# Antibody Fv variants against a DUF4325 domain-containing protein

Target, a DUF4325 domain-containing protein from Pseudomonadota (residues unprefixed): MNSQQPKDKQLSVADDFSPFPAGRFHDDGEFNGTRFREDFLVPALQALEPAGHLIVTFEGVAGLGSSFLDEAFGGLVRVDGYSKERLDECLEISAGADHELDDFVELALRYIQRAAEG

Starting Fv (heavy chain H:, light chain L:, each numbered sequentially): VH: EVQLLESGGGVVQPGGSLRLSCAASGFVFPLFNMNWVRQAPGRGLEWVSAINWDGGRTYYADSVKGRFTISRDNSKNTLYLQMNSLRAEDTAVYYCAKGRGPSEEGYIPASFKYWGQGTLVTVSS VL: DIVMTQSPLSLPVTPGEPASISCRSSQSLQASDGYNYLDWYLQKPGQSPQLLIYLAYVRASGVPDRFSGSGSGTDFTLKISRVEAEDVGVYYCMQSLQSSVTFGQGTRLEIK

Predicted complex (target, then binder):
């Protein structure tokens, strides 16, 4: 499977949003999970061309809290109504070359799955 | 992959006009502030202009204010720079640079991770 | 405008040796959030500029760890722990505190 195609869009948490994302809601600071979802993830997903993918990379972040990941990614299902099936088709989450971040990728995917089950 | 591709450069007489374009791909263009940065031959970098993600705010260096107009068409993923009343000192390579995403404050940090290859503007008689 | 002043303007180095570039701003780059809004860029010969460091010390994705940034307020430093041939080019600091950003005049790093 070729994951890099002309329709694919890149989004870097560290470089486009913050290397220090934290918290769940707007009152938790500037770079919280709700803001990332509302201002970045949802608009990016809505702007995808047919068969396009949004590639979200965690490379360069200092760390990722469970509240941030749950609100940003689980919230896609709980709040914005995306199905897991649609997200599987159009969303890729990557640690890039920083394999220490692979666990955060898996956690983000787990929050999507949990939200879809509930 | 993120790509920025400038076009519209060329040779023009003093007092003339040019319109630069920057075609963007590989990222969701309407989410990001965009910038023009120029470099005169053999000289350093000089920021020229910025436009916020939705086009509602524009910013200009004093050296170009009143002569240059930045704009964007989010439906075409394209950034523009209309350059009027050109002067010899405007001779430079003009780069398109991707900024960071939206801010609720008027304070918008600009860190340019992606740049185009540049387009040369030469203003000479 | 915030004036950015770099030193040295020319920096000949021997491969494998460290290098250090200074950047001073005419006013503090520290915002109310406590972060210092200072970027470092490298322009290799014949190429567009590339982001190395932002927020004074955060390496951009893909930048080798031999590059590091430090400093606060008005005084900032870029360090290269061991210069390689591919590091030649012109280094610029830039303040990103204001919407009207400004660059330093550049430091040309050359292999001697």
């Amino acid at each position: 499977m070729n994951s890099q195609q002309p329709k694919d869009k890149q989004l870097s948490v560290a470089d486009d949003f913050s290397p220090f994302p934290a918290g769940r809601f707007h009152d938790d600071g500037e770079f919280n999970g709700t803001r990332f979802r509302e201002d970045f993830l949802v608009p990016a997903l809505q702007a995808l061309e047919p068969a396009g993918h949004l590639i979200v990379t965690f490379e360069g972040v200092a760390g990722l809290g469970s509240s941030f990941l749950d609100e940003a990614f689980g919230g896609l299902v709980r709040v914005d109504g995306y199905s897991k099936e649609r997200l599987d088709e159009c969303l890729e989450i990557s640690a890039g070359a920083d394999h220490e971040l692979d666990d955060f990728v898996e956690l983000a995917l787990r929050y999507i799955q949990r939200a879809a089950e509930g | 992959e993120v790509q920025l591709l400038e076009s519209g450069g060329g040779v023009v007489q003093p007092g003339g006009s040019l319109r630069l374009s920057c075609a963007a791909s590989g990222f969701v263009f309407p989410l990001f502030n965009m910038n023009w940065v120029r470099q005169a031959p053999g000289r350093g970098l000089e920021w020229v202009s910025a436009i916020n993600w939705d086009g509602g705010r524009t910013y200009y260096a004093d050296s170009v204010k009143g002569r240059f107009t930045i704009s964007r068409d989010n439906s075409k993923n394209t950034l523009y720079l209309q350059m009027n009343s050109l002067r010899a000192e405007d001779t430079a390579v003009y780069y398109c640079a991707k900024g960071r995403g939206p801010s609720e404050e008027g304070y918008i940090p600009a860190s340019f991770k992606y740049w185009g290859q540049g387009t040369l503007v030469t203003v000479s008689s | 405008d915030i004036v950015m002043t770099q030193s040295p303007l020319s920096l000949p180095v021997t491969p494998g040796e460290p290098a250090s570039i200074s950047c001073r701003s005419s006013q503090s780059l520290q915002a109310s959030d406590g972060y210092n809004y200072l970027d470092w860029y490298l322009q290799k010969p014949g190429q567009s500029p590339q982001l190395l460091i932002y927020l004074a010390y955060v390496r951009a994705s893909g930048v080798p760890d031999r590059f590091s940034g430090s400093g606060s307020g008005t005084d900032f430093t870029l360090k290269i722990s061991r210069v390689e041939a591919e590091d030649v080019g012109v280094y610029y600091c830039m303040q990103s505190l204001q919407s009207s950003v400004t660059f330093g005049q550049g430091t040309r790093l050359e292999i001697k």

All structures and binding outcomes are computer predictions rather than measurements.

## 1. H:F27R, H:F32Y and L:Y57W

This variant ranked far worse than the starting baseline. H:F32 in CDR-H1 had rested against D16 and F40, while H:F27 grazed K9 and Q10 and L:Y57 in CDR-L2 grazed F20. The added charge or bulk may have fitted poorly, but the variant could not be placed reliably, leaving its contacts unknown.

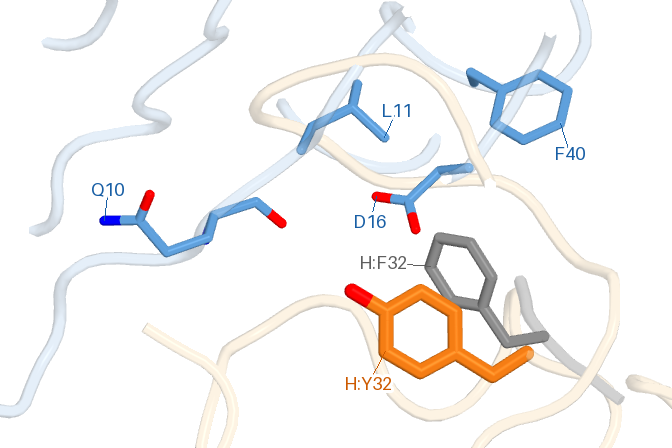
H:F32Y laid onto the baseline pose near Q10, D16 and F40, with the old side chain gray, the new one orange and target residues blue. Only one of the repeated predictions is pictured each time, with dashes for its possible hydrogen bonds; the text follows the consensus of the predictions, so the two can differ.

## 2. H:G101W, H:S103E and H:K113N

These CDR-H3 mutations also ranked far worse, with no dependable binding mode. H:K113 had formed a salt bridge with D15, which neutral asparagine cannot replace. H:G101 had lightly touched D16 and F40, where tryptophan may have lacked room, and H:S103 had brushed R35.

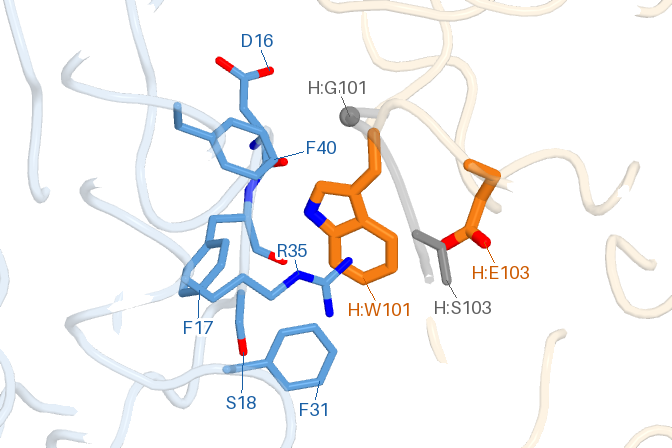
H:G101W and H:S103E with D16, F17, R35 and F40.

## 3. H:G26D, H:L31R and H:E105L

The combination ranked far below the baseline, and its placement was uncertain. In CDR-H1, H:G26 had made a main-chain hydrogen bond with Q10, and H:L31 had lain against F40 and P43, a nonpolar surface probably ill suited to arginine. Any benefit from removing the negative charge of H:E105 near E30 was obscured.

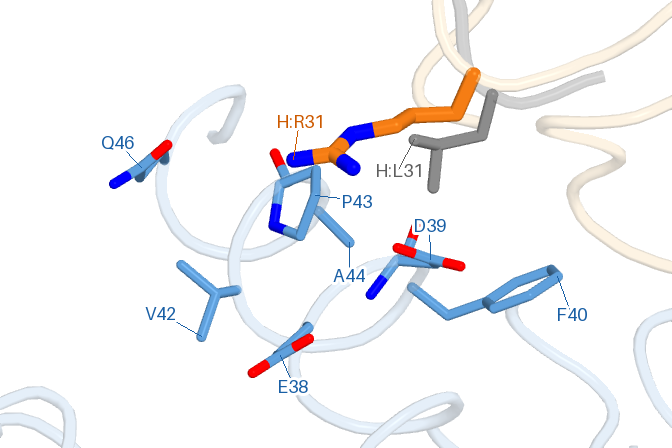
H:L31R laid onto the baseline pose near D39, F40 and P43.

## 4. H:P30F and L:Y57F

This pair ranked better and became the baseline. H:P30 in CDR-H1 had made no lasting contact, whereas phenylalanine reached P43 and A47 on a target helix. L:F57 settled against F20, which the tyrosine had only grazed. Both mutations plausibly buried more nonpolar surface, although neither was tested alone.

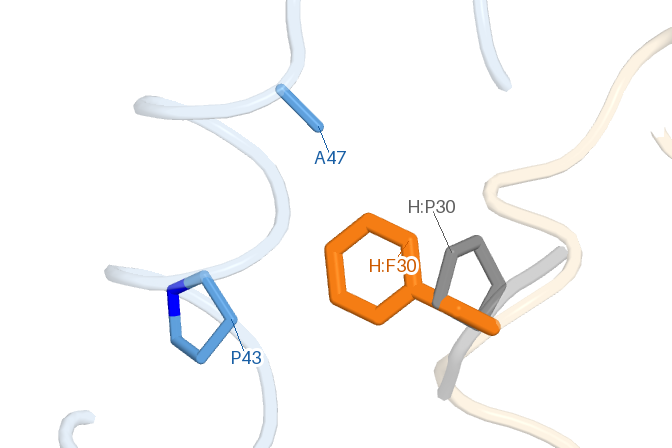
H:P30F with P43 and A47.

## 5. H:F30Y and L:S61R

The variant ranked far worse. H:Y30 kept the A47 contact but exchanged packing against P43 for a hydrogen bond to its backbone, and H:V28 gained contact with A47. In CDR-L2, arginine replaced the hydrogen bonds of L:S61 to D15 and the E59 backbone with salt bridges to both residues. These seemingly favorable contacts did not explain the drop, though burying polar groups carries a desolvation cost.

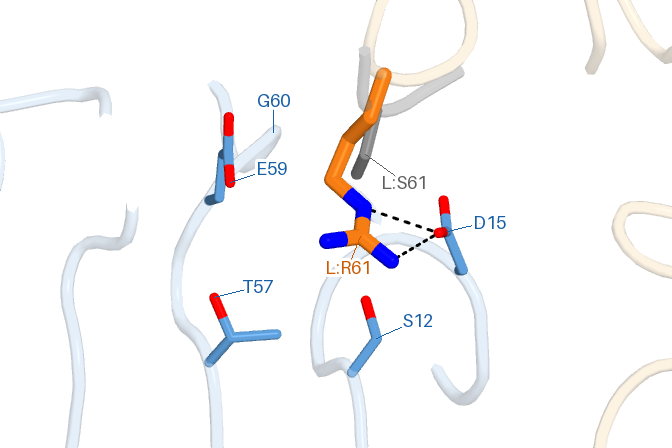
L:S61R with S12, D15 and E59.

## 6. H:F27T, H:G101E and L:Y54L

A far worse ranking followed, without a trustworthy model of the complex. Framework residue L:Y54 had hydrogen-bonded to D15 and the A14 backbone while lying against P19, and leucine lacks the hydroxyl for such bonds. Glutamate at H:101 may also have been repelled by D16. H:F27 had made only marginal contact with K9 and Q10.

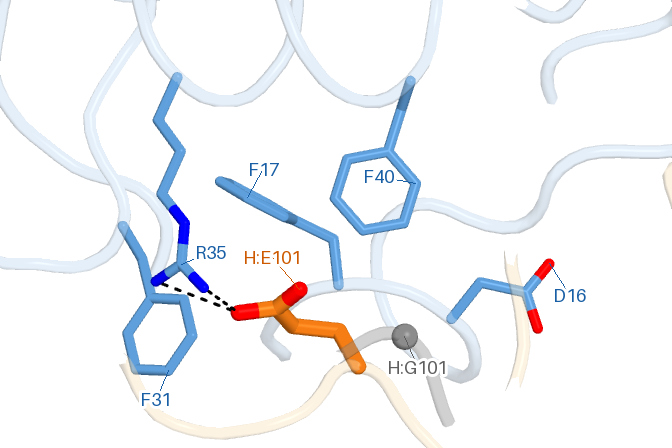
H:G101E with D16, F17, R35 and F40.

## 7. H:F30V and L:Y35N

These smaller side chains ranked far worse. Valine lost the contacts of H:F30 with P43 and A47, and asparagine lost the contact of L:Y35, in CDR-L1, with F20. Both replacements were probably too short to cover these nonpolar patches.

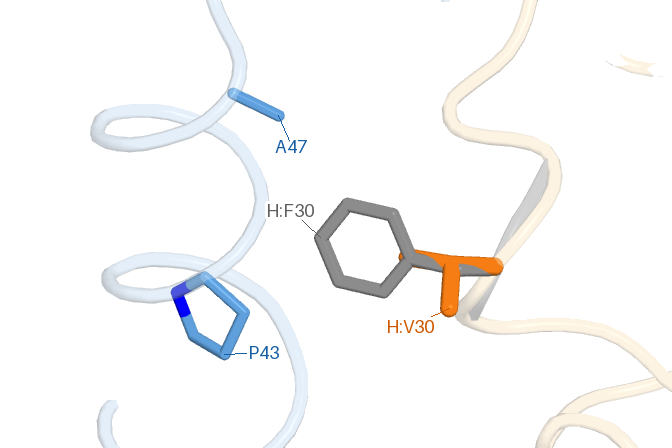
H:F30V with P43 and A47.

## 8. H:P102R, H:A110G and H:S111R

This CDR-H3 variant ranked far better, and all three mutations were carried forward. In the baseline, H:P102 only skimmed R35, while H:A110 and H:S111 had no persistent contacts. H:R102 lay along D39 and hydrogen-bonded to its backbone, and H:R111 bonded to the D15 backbone. Long, positive side chains plausibly suited this acidic surface, although neither formed a salt bridge. H:G110 stayed out of contact, and its contribution was unresolved.

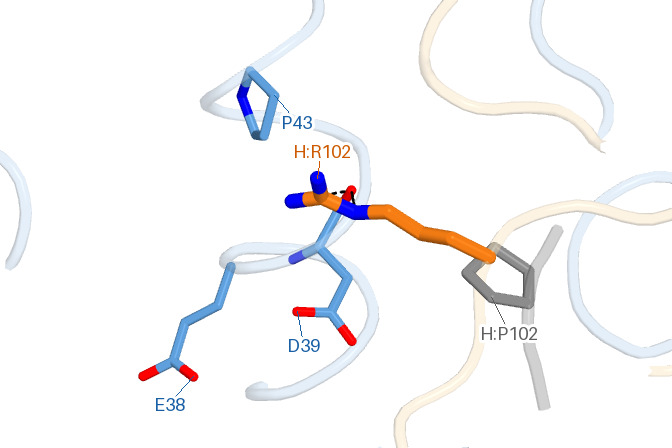
H:P102R with E38, D39 and P43.

## 9. H:G56S and L:S100R

The pair ranked about level with the baseline and was not kept. Neither H:56 in CDR-H2 nor L:100 in CDR-L3 engaged the target consistently before or after mutation, which probably explains the lack of effect.

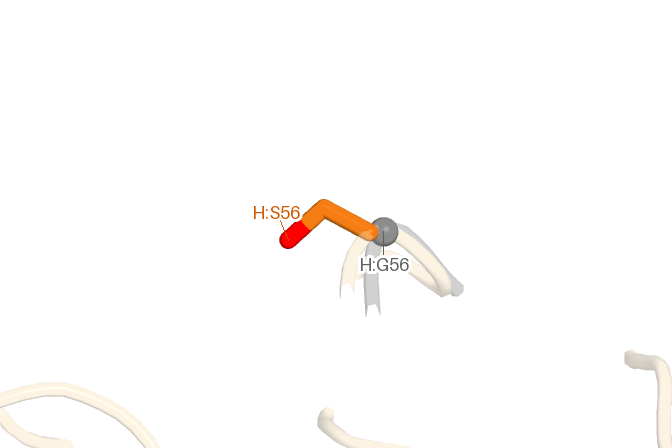
H:G56S, with no target residue close enough to be drawn.

## 10. H:R102F and H:S103A

Together these ranked far worse. H:F102 still touched D39, but the arginine's hydrogen bond gave way to one from the loop's main chain to R35. The faint contact at H:103 moved from E30 to R35. H:E105 no longer sat near the like-charged E30, but any relief was apparently outweighed, perhaps by the loss of arginine.

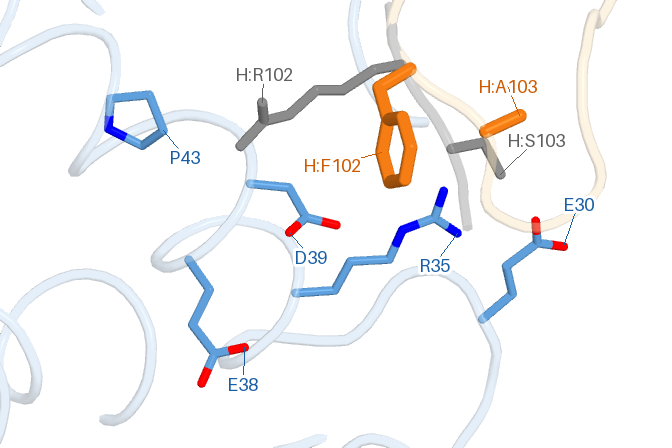
H:R102F and H:S103A with E30, R35 and D39.

## 11. H:F30K and L:Y35D

This variant ranked far behind the baseline and could not be positioned with confidence. Charged residues replaced the rings that had covered P43 and A47 (H:F30) and F20 (L:Y35). As in variant 7, the result suggested that at least one of these aromatic contacts mattered.

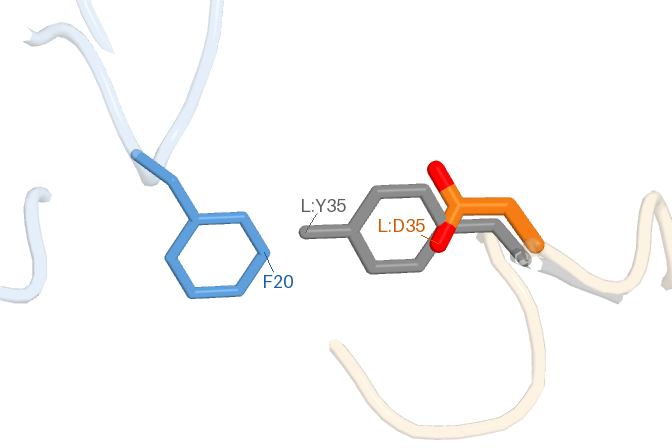
L:Y35D laid onto the baseline pose near F20.

## 12. H:R102I, L:Y54A and L:A60G

The outcome was a far worse ranking. H:I102 gave up D39 and bonded to R35 through its main chain. L:A54 lost the tyrosine's contacts with A14, D15 and P19, and L:G60 in CDR-L2 lost a slight contact with D15. Backbone-mediated hydrogen bonds to D15 from H:R111 and L:S61 also disappeared, suggesting that the network around this aspartate had loosened.

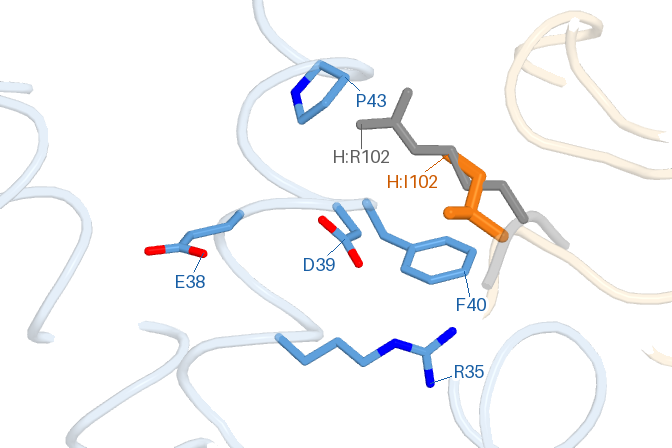
H:R102I with R35, D39 and F40.

## 13. H:F30Y and H:F32L

This CDR-H1 pair ranked far worse. H:Y30 kept A47 but lost P43, while H:L32 touched D16 as phenylalanine had. H:G101 gained a main-chain hydrogen bond with D16 and H:R102 reached F40, but H:R111 and L:S61 lost their backbone-mediated bonds to D15. Tyrosine at H:30 had also appeared in variant 5, suggesting, without isolating the effect, that its hydroxyl suited the P43 patch poorly.

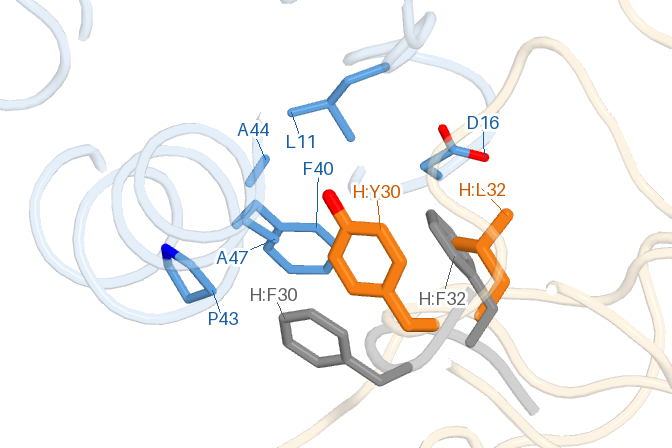
H:F30Y and H:F32L with D16, F40, P43 and A47.

## 14. H:F32I and H:R100K

These mutations ranked better and were retained. H:I32 preserved the D16 contact, and in CDR-H3, H:K100 brushed D15 and D16 where arginine had brushed F17 and F31. H:G101 bonded to the D16 backbone and H:R102 reached F40, but both gains had also occurred in variant 13 and could not alone explain the improvement. Here H:F30 remained, and H:R111 kept its bond to D15 while packing closer, which may have helped. Contacts of H:V2 with Q10, and some of L:Y54 and L:S61 with D15, were lost.

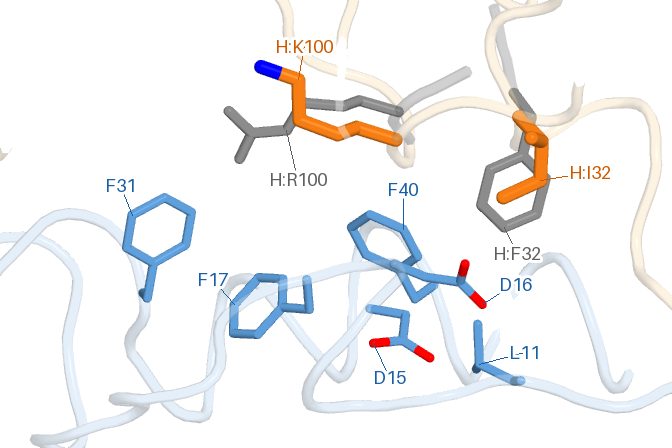
H:F32I and H:R100K with D15, D16, F17 and F40.

## Overall design and target preferences

Variant 14 was the best design, ranking far better than the start with a confidently predicted interface. It carried H:P30F, H:F32I, H:R100K, H:P102R, H:A110G, H:S111R and L:Y57F.

Its sequence: VH: EVQLLESGGGVVQPGGSLRLSCAASGFVFFLINMNWVRQAPGRGLEWVSAINWDGGRTYYADSVKGRFTISRDNSKNTLYLQMNSLRAEDTAVYYCAKGKGRSEEGYIPGRFKYWGQGTLVTVSS VL: DIVMTQSPLSLPVTPGEPASISCRSSQSLQASDGYNYLDWYLQKPGQSPQLLIYLAFVRASGVPDRFSGSGSGTDFTLKISRVEAEDVGVYYCMQSLQSSVTFGQGTRLEIK

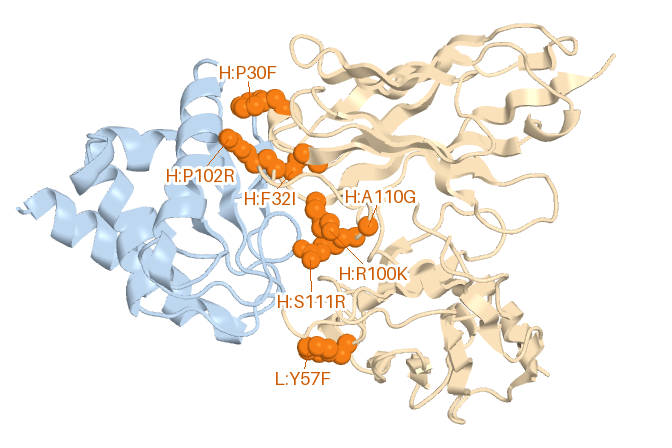
The whole final complex, with the target pale blue, the binder pale orange and side chains that differ from the start as orange spheres.

The predictions favored nonpolar cover for two patches. On the helix bearing F40, P43, A44 and A47, this came from H:F30, H:L31 and H:V28. At P19 and F20, it came from L:Y35, L:Y54, L:F57 and L:V58.

The acidic residues favored positive side chains from CDR-H3: H:K98 paired with D16, H:K113 and H:R111 met D15, and H:R102 met D39. Around them, the best design had isoleucine at H:32, glycines making main-chain bonds at H:26 and H:101, and hydroxyls at L:54 and L:61.

The predictions disfavored variants with small, charged or hydroxyl-bearing residues at H:30, loss of tyrosine at L:35 or L:54, larger residues at H:101, or hydrophobic residues in place of H:R102. Added positive charge was not always rewarded, as the variants with H:L31R and L:S61R showed. Because every variant combined mutations, these position-level preferences remain inferences.